Side-chain changes in a minibinder designed against a DUF6970 domain-containing protein

Target sequence (from Bacteroidota, possibly one domain of the protein): MKRYIILIIGLSIVYISSCQKLNIEKGTPKCITSLIKDFDNSQNCMDSVNVKKYSFQGKIVYVFNPGICGADMTSEVVDYNCNSLGFLGGISGNTIINCEDFSHAKFESVTWEKK

Starting binder, 94 residues: DRKYERILKLLEKFLRLLDKDEREFRRKFRRIIKRFREKINKLNNSNNPSKKFFAKRRAKSILSELEQFIRQNPKPLRKPRRELRKILREKRKQ

Predicted structure:
């Protein structure tokens, strides 16, 4: 009986470690992957929380969407080197990133979404 | 970080000095202060490093939003303009 308890605990530890894998798009820069891990850990909202890849001003950028659980939320725009380019939305309804309207950005893919 | 706490105190004082007849400006300003206070509380009180990290990023965003709001609404700000300059000086300290 005591031997089976030790084995069950050991197997549970292994399964827990295996279930912590994030589903992040292949080819995502390592610094962006690290930010996504921190972002996932920082978010209590489970609805529409994601990171989306765009082409903007001839460069790849990532938009960190915090979901729809709060009012006046902002989405941070981060370049492929993990520099913050600014925030979209909020009370001001900002649409400007790097002196240009972000509506000009071309959606490329969903880099990650919270499930 | 005591910088954001000092800024919050100045913003709360600034709200009390605003002309009460500027109801819409005061309402929007109060909402910005509420959001800033929530992020500072997370920065100071959360045990989660990721939550603290993103709370700081969001606090910076809210200050930028505040600067934009102030630039768009200069007239209600005559008397509290001195307090606004104190806030901007504290923001520039790094």
């Amino acid at each position: 009986m005591k031997r089976y308890i030790i084995l069950i605990i050991g197997l549970s530890i292994v399964y827990i470690s295996s279930c912590q894998k994030l589903n992040i798009e292949k080819g995502t820069p390592k610094c962006i992957t690290s930010l996504i891990k921190d972002f996932d850990n920082s978010q209590n909202c489970m609805d529409s929380v994601n990171v989306k890849k765009y082409s903007f001003q001839g460069k790849i950028v990532y938009v960190f969407n915090p979901g729809i659980c709060g009012a006046d939320m902002t989405s941070e725009v981060v370049d492929y080197n993990c520099n913050s380019l600014g925030f979209l939305g909020g009370i001001s309804g900002n649409t400007i990133i790097n002196c240009e309207d972000f509506s000009h950005a071309k959606f490329e893919s969903v880099t990650w979404e919270k499930k | 970080d005591r910088k954001y706490e000092r800024i919050l105190k100045l913003l709360e004082k600034f709200l009390r000095l605003l002309d009460k007849d500027e109801r819409e400006f005061r309402r929007k300003f109060r909402r910005i202060i509420k959001r800033f206070r929530e992020k500072i509380n997370k920065l100071n009180n959360s045990n989660n490093p990721s939550k603290k990290f993103f709370a700081k990023r969001r606090a910076k965003s809210i200050l930028s939003e505040l600067e934009q709001f102030i630039r768009q609404n200069p007239k209600p700000l005559r008397k509290p303009r001195r307090e606004l300059r104190k806030i901007l000086r504290e923001k520039r300290k790094q």

The site on the target comprised a helical stretch (Leu35, Asp38, Phe39, Asn41, Ser42), strand residues (Thr74, Glu76, Val78, Phe87) and loops that included Pro66, Asp72, Met73 and Gly89 to Asn94. The binder faced it mainly with helix 3, supported by helix 2. All structures and binding effects described here were computed, and none was measured. Each mutant was compared with the parent sequence, the best design up to that point.

The first mutant changed arginine 31 to tyrosine, arginine 35 to proline, asparagine 48 to histidine and phenylalanine 54 to tryptophan. Both arginines had touched target Asp72, Arg31 through a salt bridge. Asn48 had hydrogen-bonded to the backbone of target Asn41, and Phe54 had rested against target Asp38, Phe39 and Ser42. Predicted affinity fell sharply, and no reliable complex was obtained. Proline may have disrupted helix 2, although any of the mutations could have contributed.

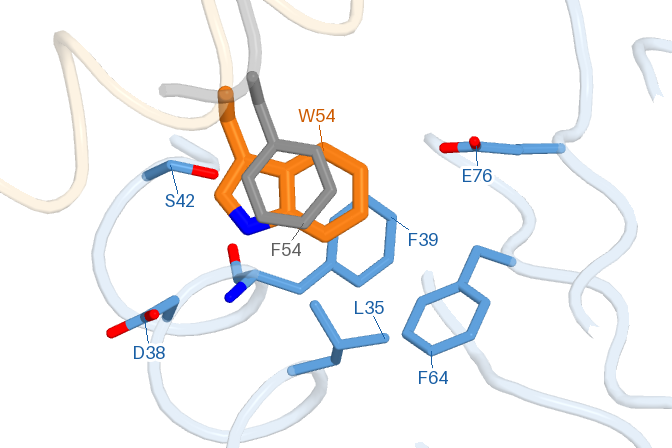
Phenylalanine 54 to tryptophan near target Leu35, Asp38, Phe39 and Ser42, with the old side chain in gray, the new in orange and target residues in blue. In every panel, a dashed line is a polar contact in that particular model; some don't hold up in repeat predictions, and the text doesn't count them.

The next mutant combined phenylalanine 53 to tryptophan, arginine 57 to isoleucine, arginine 58 to asparagine and glutamine 68 to glutamate. On the target, Phe53 had touched Leu35, Arg57 had paired with Glu76, Arg58 had reached Pro66 and the Thr74 backbone, and Gln68 had grazed Ser92. The set was predicted to diminish binding greatly, leaving the binder's placement uncertain. Removing positive charge beside an acidic site was one plausible cause.

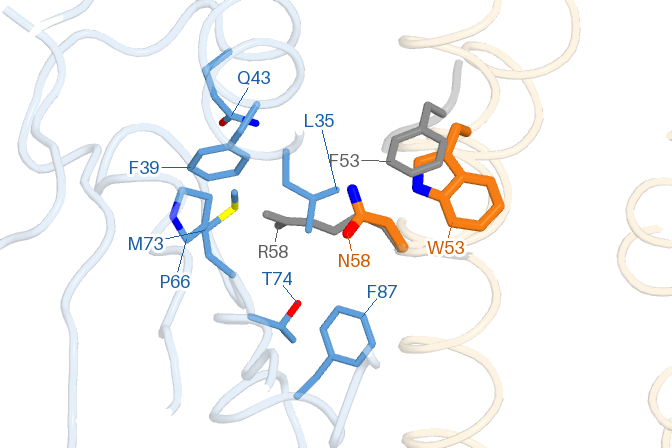
Phenylalanine 53 to tryptophan and arginine 58 to asparagine, overlaid on the parent's pose near target Leu35, Pro66 and Thr74.

Arginine 31 to tyrosine was then combined with lysine 51 to asparagine, arginine 57 to histidine and serine 61 to tyrosine. The arginines had formed salt bridges with target Asp72 and Glu76, Lys51 had contacted target Ser42 and Asn44, and Ser61 had lain against target Phe87. Predicted binding was severely reduced, with no dependable model of the complex. Lost charge pairs or crowding by Tyr61 could have been responsible.

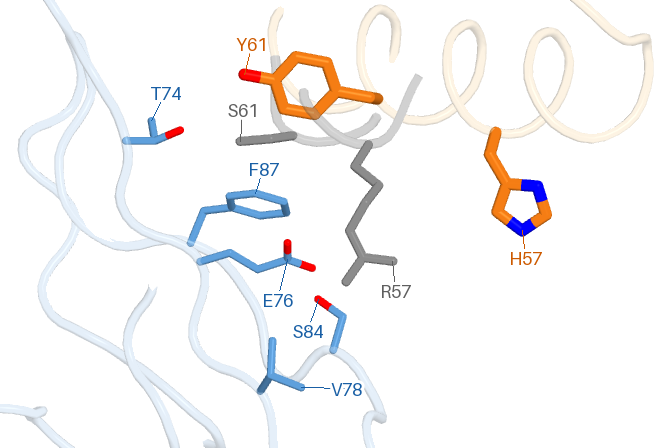
Arginine 57 to histidine and serine 61 to tyrosine, overlaid on the parent's pose near target Thr74, Glu76 and Phe87.

Another mutant changed arginine 58 to glutamine and serine 61 to glutamine, replacing residues that had met target Pro66 and Thr74, and target Phe87, respectively. Predicted binding was essentially unchanged, and the starting design remained the parent sequence. Gln58 made no lasting contact, while Gln61 lay against both Thr74 and Phe87. Either Arg58 contributed little or Gln61 compensated for its loss.

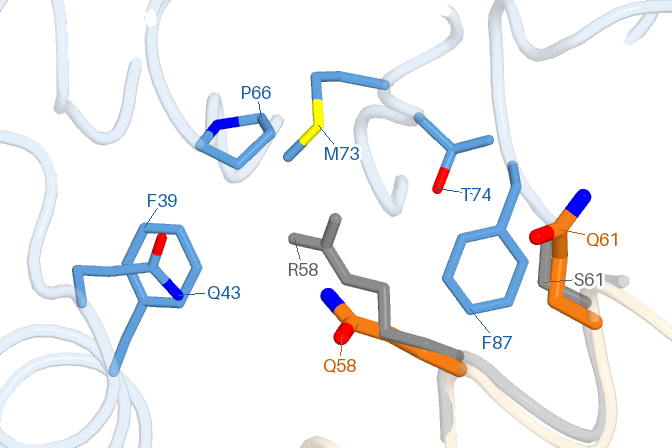
Arginine 58 to glutamine and serine 61 to glutamine near target Pro66, Met73, Thr74 and Phe87.

Lysine 52 to arginine and phenylalanine 69 to leucine altered positions that had lacked persistent contact with the target. Predicted affinity rose, and this mutant became the parent sequence. Arg52 still made no steady contact, Leu69 brushed target Ser92, and binder Gln68 now lay against target Asn94. The smaller leucine may have let helix 3 settle against this loop, but the mutations were not tested separately.

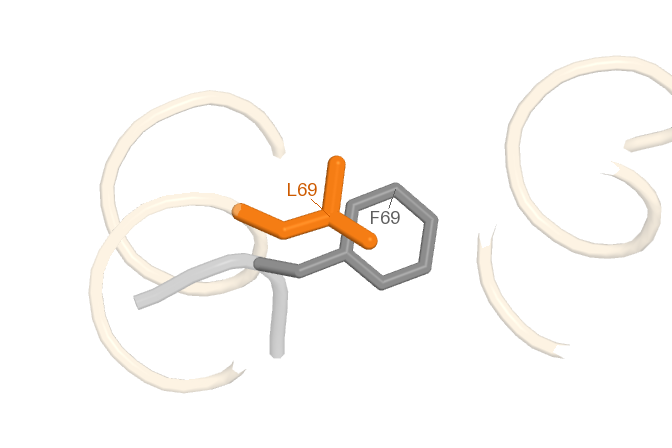
Phenylalanine 69 to leucine, with no target residue near enough to be drawn.

Glutamate 65 to serine shortened a side chain that had touched target Thr74 and Gly90 and hydrogen-bonded to the backbone of target Ile91. The mutation was predicted to boost binding and was carried forward. Ser65 only skimmed these residues and Ser92. Elsewhere, binder Arg35 gained a salt bridge with target Asp72, Ser61 met target Thr74, and Arg58 moved from target Pro66 and Thr74 to Met73. Removing bulk and negative charge near Asp72 probably outweighed the lost hydrogen bond.

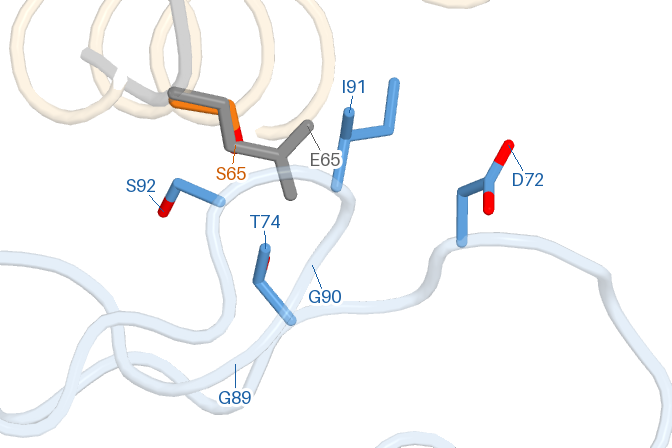
Glutamate 65 to serine near target Asp72, Thr74 and Gly89 to Ser92.

Arginine 31 to phenylalanine was tested alone, at a position that had paired with target Asp72 and leaned on target Ile91. A steep fall in predicted affinity followed, and the complex could not be modelled with confidence. An aromatic ring could in principle cover Ile91 but could not balance the charge of Asp72, suggesting that the salt bridge was important.

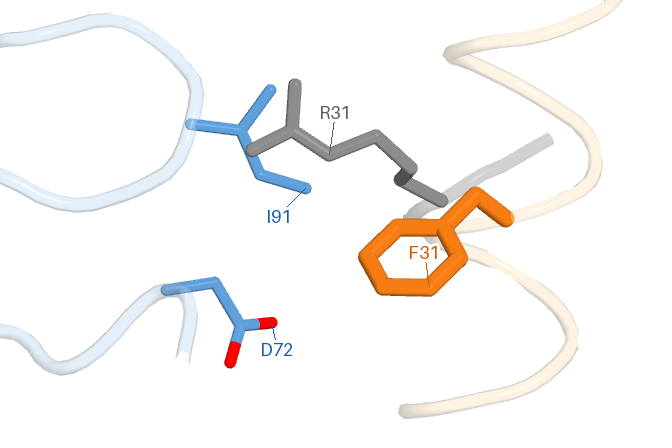
Arginine 31 to phenylalanine beside target Asp72 and Ile91.

Arginine 31 to valine was paired with phenylalanine 54 to leucine. The arginine had contacted target Asp72 and Ile91, and the phenylalanine target Asp38, Phe39 and Ser42. This pair was expected to reduce affinity substantially and gave no credible bound arrangement. Losing Arg31 could have sufficed, so little could be concluded about Leu54.

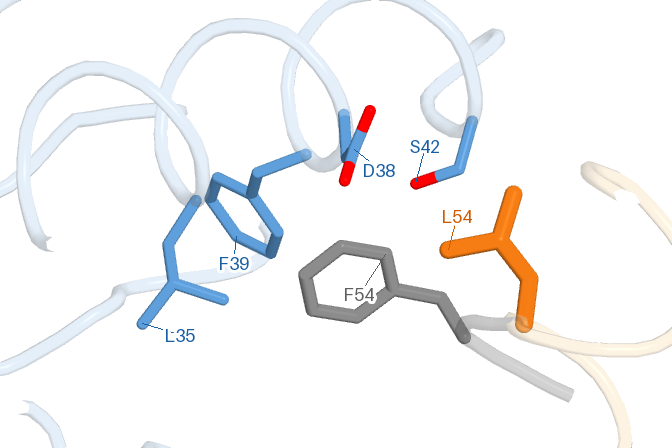
Phenylalanine 54 to leucine near target Leu35, Asp38, Phe39 and Ser42.

Leucine 69 to glutamine placed a polar amide where the parent's leucine had rested on target Ser92. Predicted binding was greatly reduced, and the binder had no well-defined position. The modest original contact did not explain so large an effect. A nonpolar residue here may have supported the binder's own core or the edge of the interface.

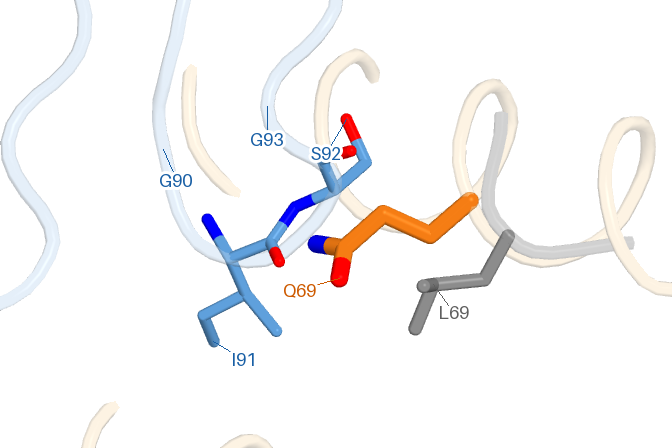
Leucine 69 to glutamine, overlaid on the parent's pose near target Gly90 to Gly93.

A further mutant carried lysine 51 to leucine, arginine 57 to tyrosine, serine 65 to leucine and leucine 69 to histidine. On the target, Lys51 had touched Ser42, Arg57 had paired with Glu76, Ser65 had lightly met Thr74 and the Gly90 loop, and Leu69 had touched Ser92. Predicted affinity dropped markedly, without a trustworthy complex. Lost charge at 57, renewed bulk at 65 and polarity at 69 were all possible causes.

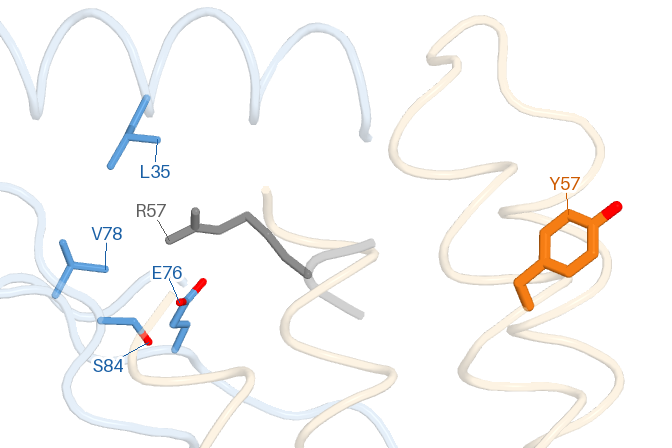
Arginine 57 to tyrosine, overlaid on the parent's pose near target Leu35, Glu76, Val78 and Ser84.

Serine 50 to lysine replaced a residue that had hydrogen-bonded to target Asp38 and nestled against Asn41 and Ser42. It was predicted to diminish binding drastically, and no convincing complex emerged. Although lysine could in principle pair with Asp38, this close-fitting spot at the start of helix 3 apparently suited a short hydroxyl side chain better than a long, charged one.

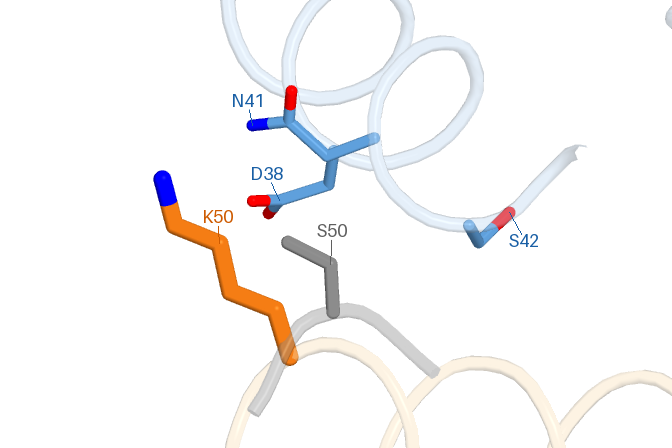
Serine 50 to lysine, overlaid on the parent's pose near target Asp38, Asn41 and Ser42.

Serine 61 to glycine removed a side chain that had hydrogen-bonded to target Thr74 and touched target Phe87. Predicted binding was improved, making this mutant the parent sequence. Gly61 made only faint contact with either residue, while binder Lys60 came to lie on Phe87. Glycine usually destabilizes helices, but here it may have allowed a closer approach. Size alone was not a full explanation, since glutamine had been tolerated alongside Gln58.

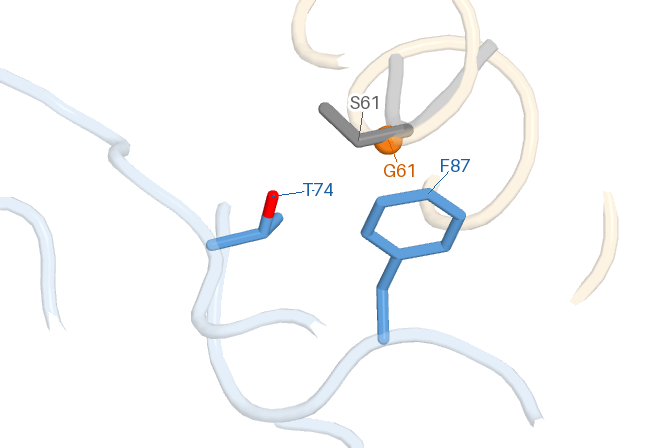
Serine 61 to glycine near target Thr74 and Phe87.

Phenylalanine 53 to leucine, lysine 60 to aspartate, serine 64 to aspartate and leucine 66 to alanine were introduced together. Phe53 had touched target Leu35 and Asp38, Lys60 and Ser64 had met target Phe87, and Leu66 had made no steady contact. The combination was expected to enhance affinity, and all four mutations entered the parent sequence. Leu53 retained Asp38, both aspartates lay against Phe87, and binder Phe54 and Arg57 now reached target Leu35. The smaller Leu53 may have made room for those neighbors, although no mutation could be credited individually.

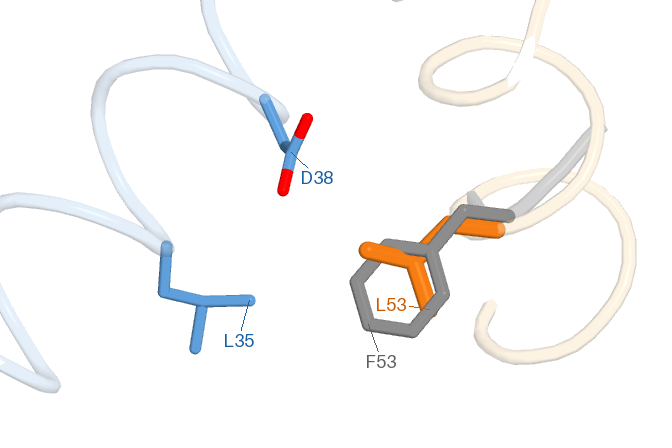
Phenylalanine 53 to leucine near target Leu35 and Asp38.

Glycine 61 to valine was combined with glutamine 68 to leucine. Gly61 had grazed target Thr74 and Phe87, and Gln68 had lain against target Ser92 and Asn94. Predicted affinity fell far below that of the parent, and the mode of binding became uncertain. Branched valine may have crowded Thr74 and Phe87, or leucine may have suited the polar loop poorly.

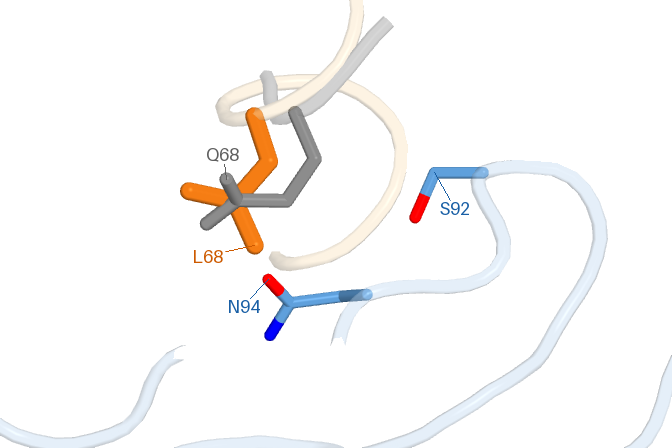
Glutamine 68 to leucine, overlaid on the parent's pose near target Ser92 and Asn94.

Leucine 15 to tyrosine, at a helix 1 position without steady target contact, accompanied glutamine 68 to asparagine, which shortened the residue facing target Ser92 and Asn94. Predicted binding was little changed, and neither mutation was kept. Tyr15 made no lasting contact, Asn68 retained only Asn94, and binder Leu69 gained contact with target Ile91. The shorter amide appeared adequate here.

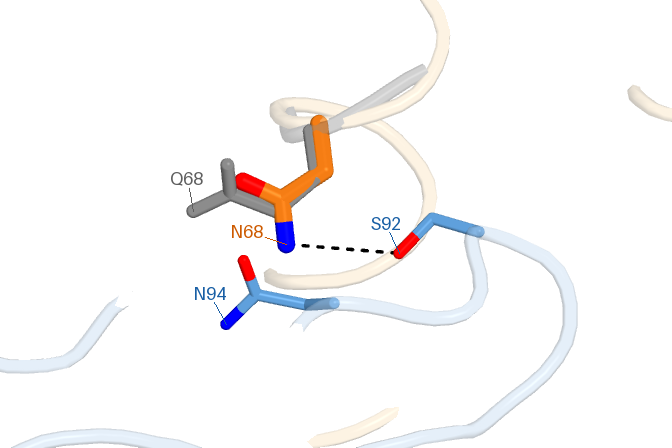
Glutamine 68 to asparagine, from the mutant that also carried Tyr15, near target Ser92 and Asn94.

Phenylalanine 54 to methionine replaced the ring that had covered target Leu35, Asp38, Phe39 and Ser42. Predicted affinity held about level, so the parent sequence was retained. Met54 kept these contacts except Leu35, while binder Ser50 lost its packing against target Asn41 and Ser42. A flexible hydrophobic side chain seemed able to stand in for the ring.

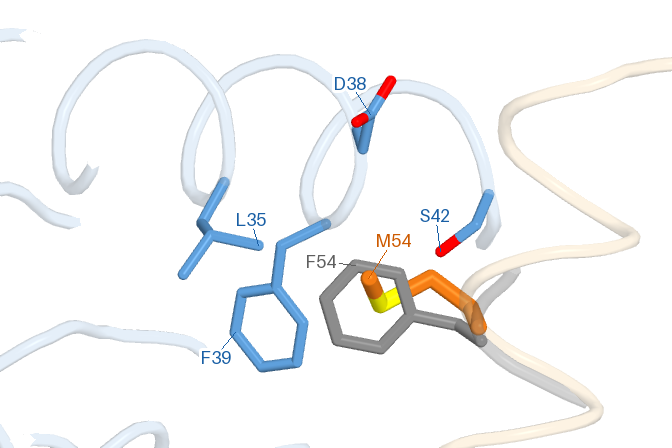
Phenylalanine 54 to methionine near target Leu35, Asp38, Phe39 and Ser42.

Glutamine 68 to asparagine was also made alone, again replacing the residue against target Ser92 and Asn94. Predicted binding was about the same, and the mutation was not adopted. Asn68 touched only Asn94, suggesting that this position's contact with Ser92 was dispensable.

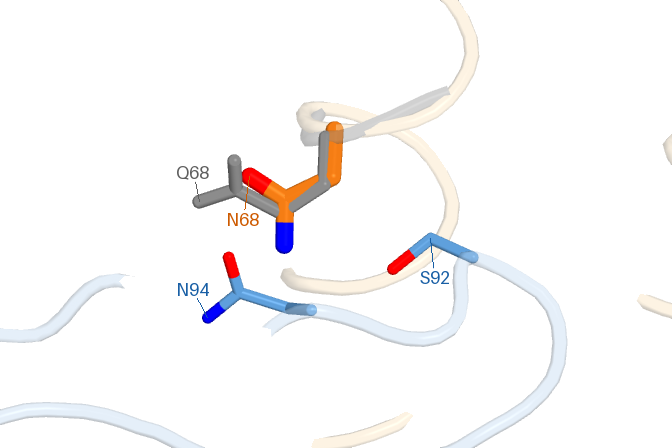
Glutamine 68 to asparagine as a single mutation, near target Ser92 and Asn94.

The best design overall carried Arg52, Leu53, Asp60, Gly61, Asp64, Ser65, Ala66 and Leu69. Its predicted binding was far better than that of the starting binder, and its interface was modelled with confidence.

Final sequence: DRKYERILKLLEKFLRLLDKDEREFRRKFRRIIKRFREKINKLNNSNNPSKRLFAKRRADGILDSAEQLIRQNPKPLRKPRRELRKILREKRKQ

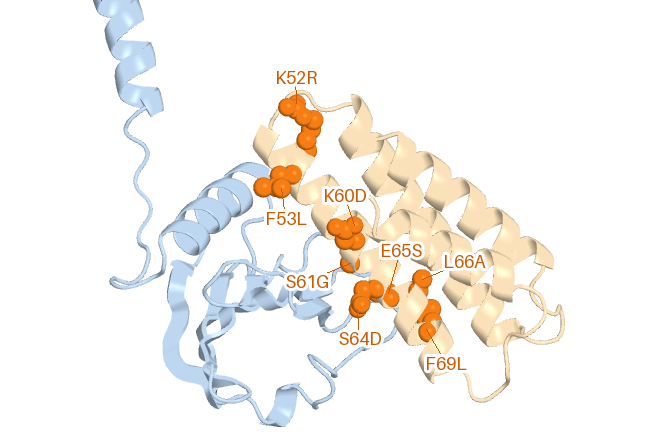
The final complex, with the target in pale blue, the binder in pale orange and side chains that differ from the start as orange spheres.

For this target, the predictions favored positive charge opposite the acidic residues, with binder Arg31 and Arg35 at target Asp72 and binder Arg57 at target Glu76. The evidence was strongest for Arg31, since the others were replaced only in combinations. Against the target helix, they favored a short hydrogen-bonding serine at binder position 50 and a large hydrophobic residue, phenylalanine or methionine, at 54. Where helix 3 crossed target Thr74, Phe87 and the Gly90 loop, they favored glycine at 61 and serine at 65, even at the cost of hydrogen bonds. Beside target Ser92 and Asn94, they supported either amide at 68 and leucine at 69. The clearest changes to avoid were phenylalanine at 31, lysine at 50 and glutamine at 69, each of which alone greatly reduced predicted binding.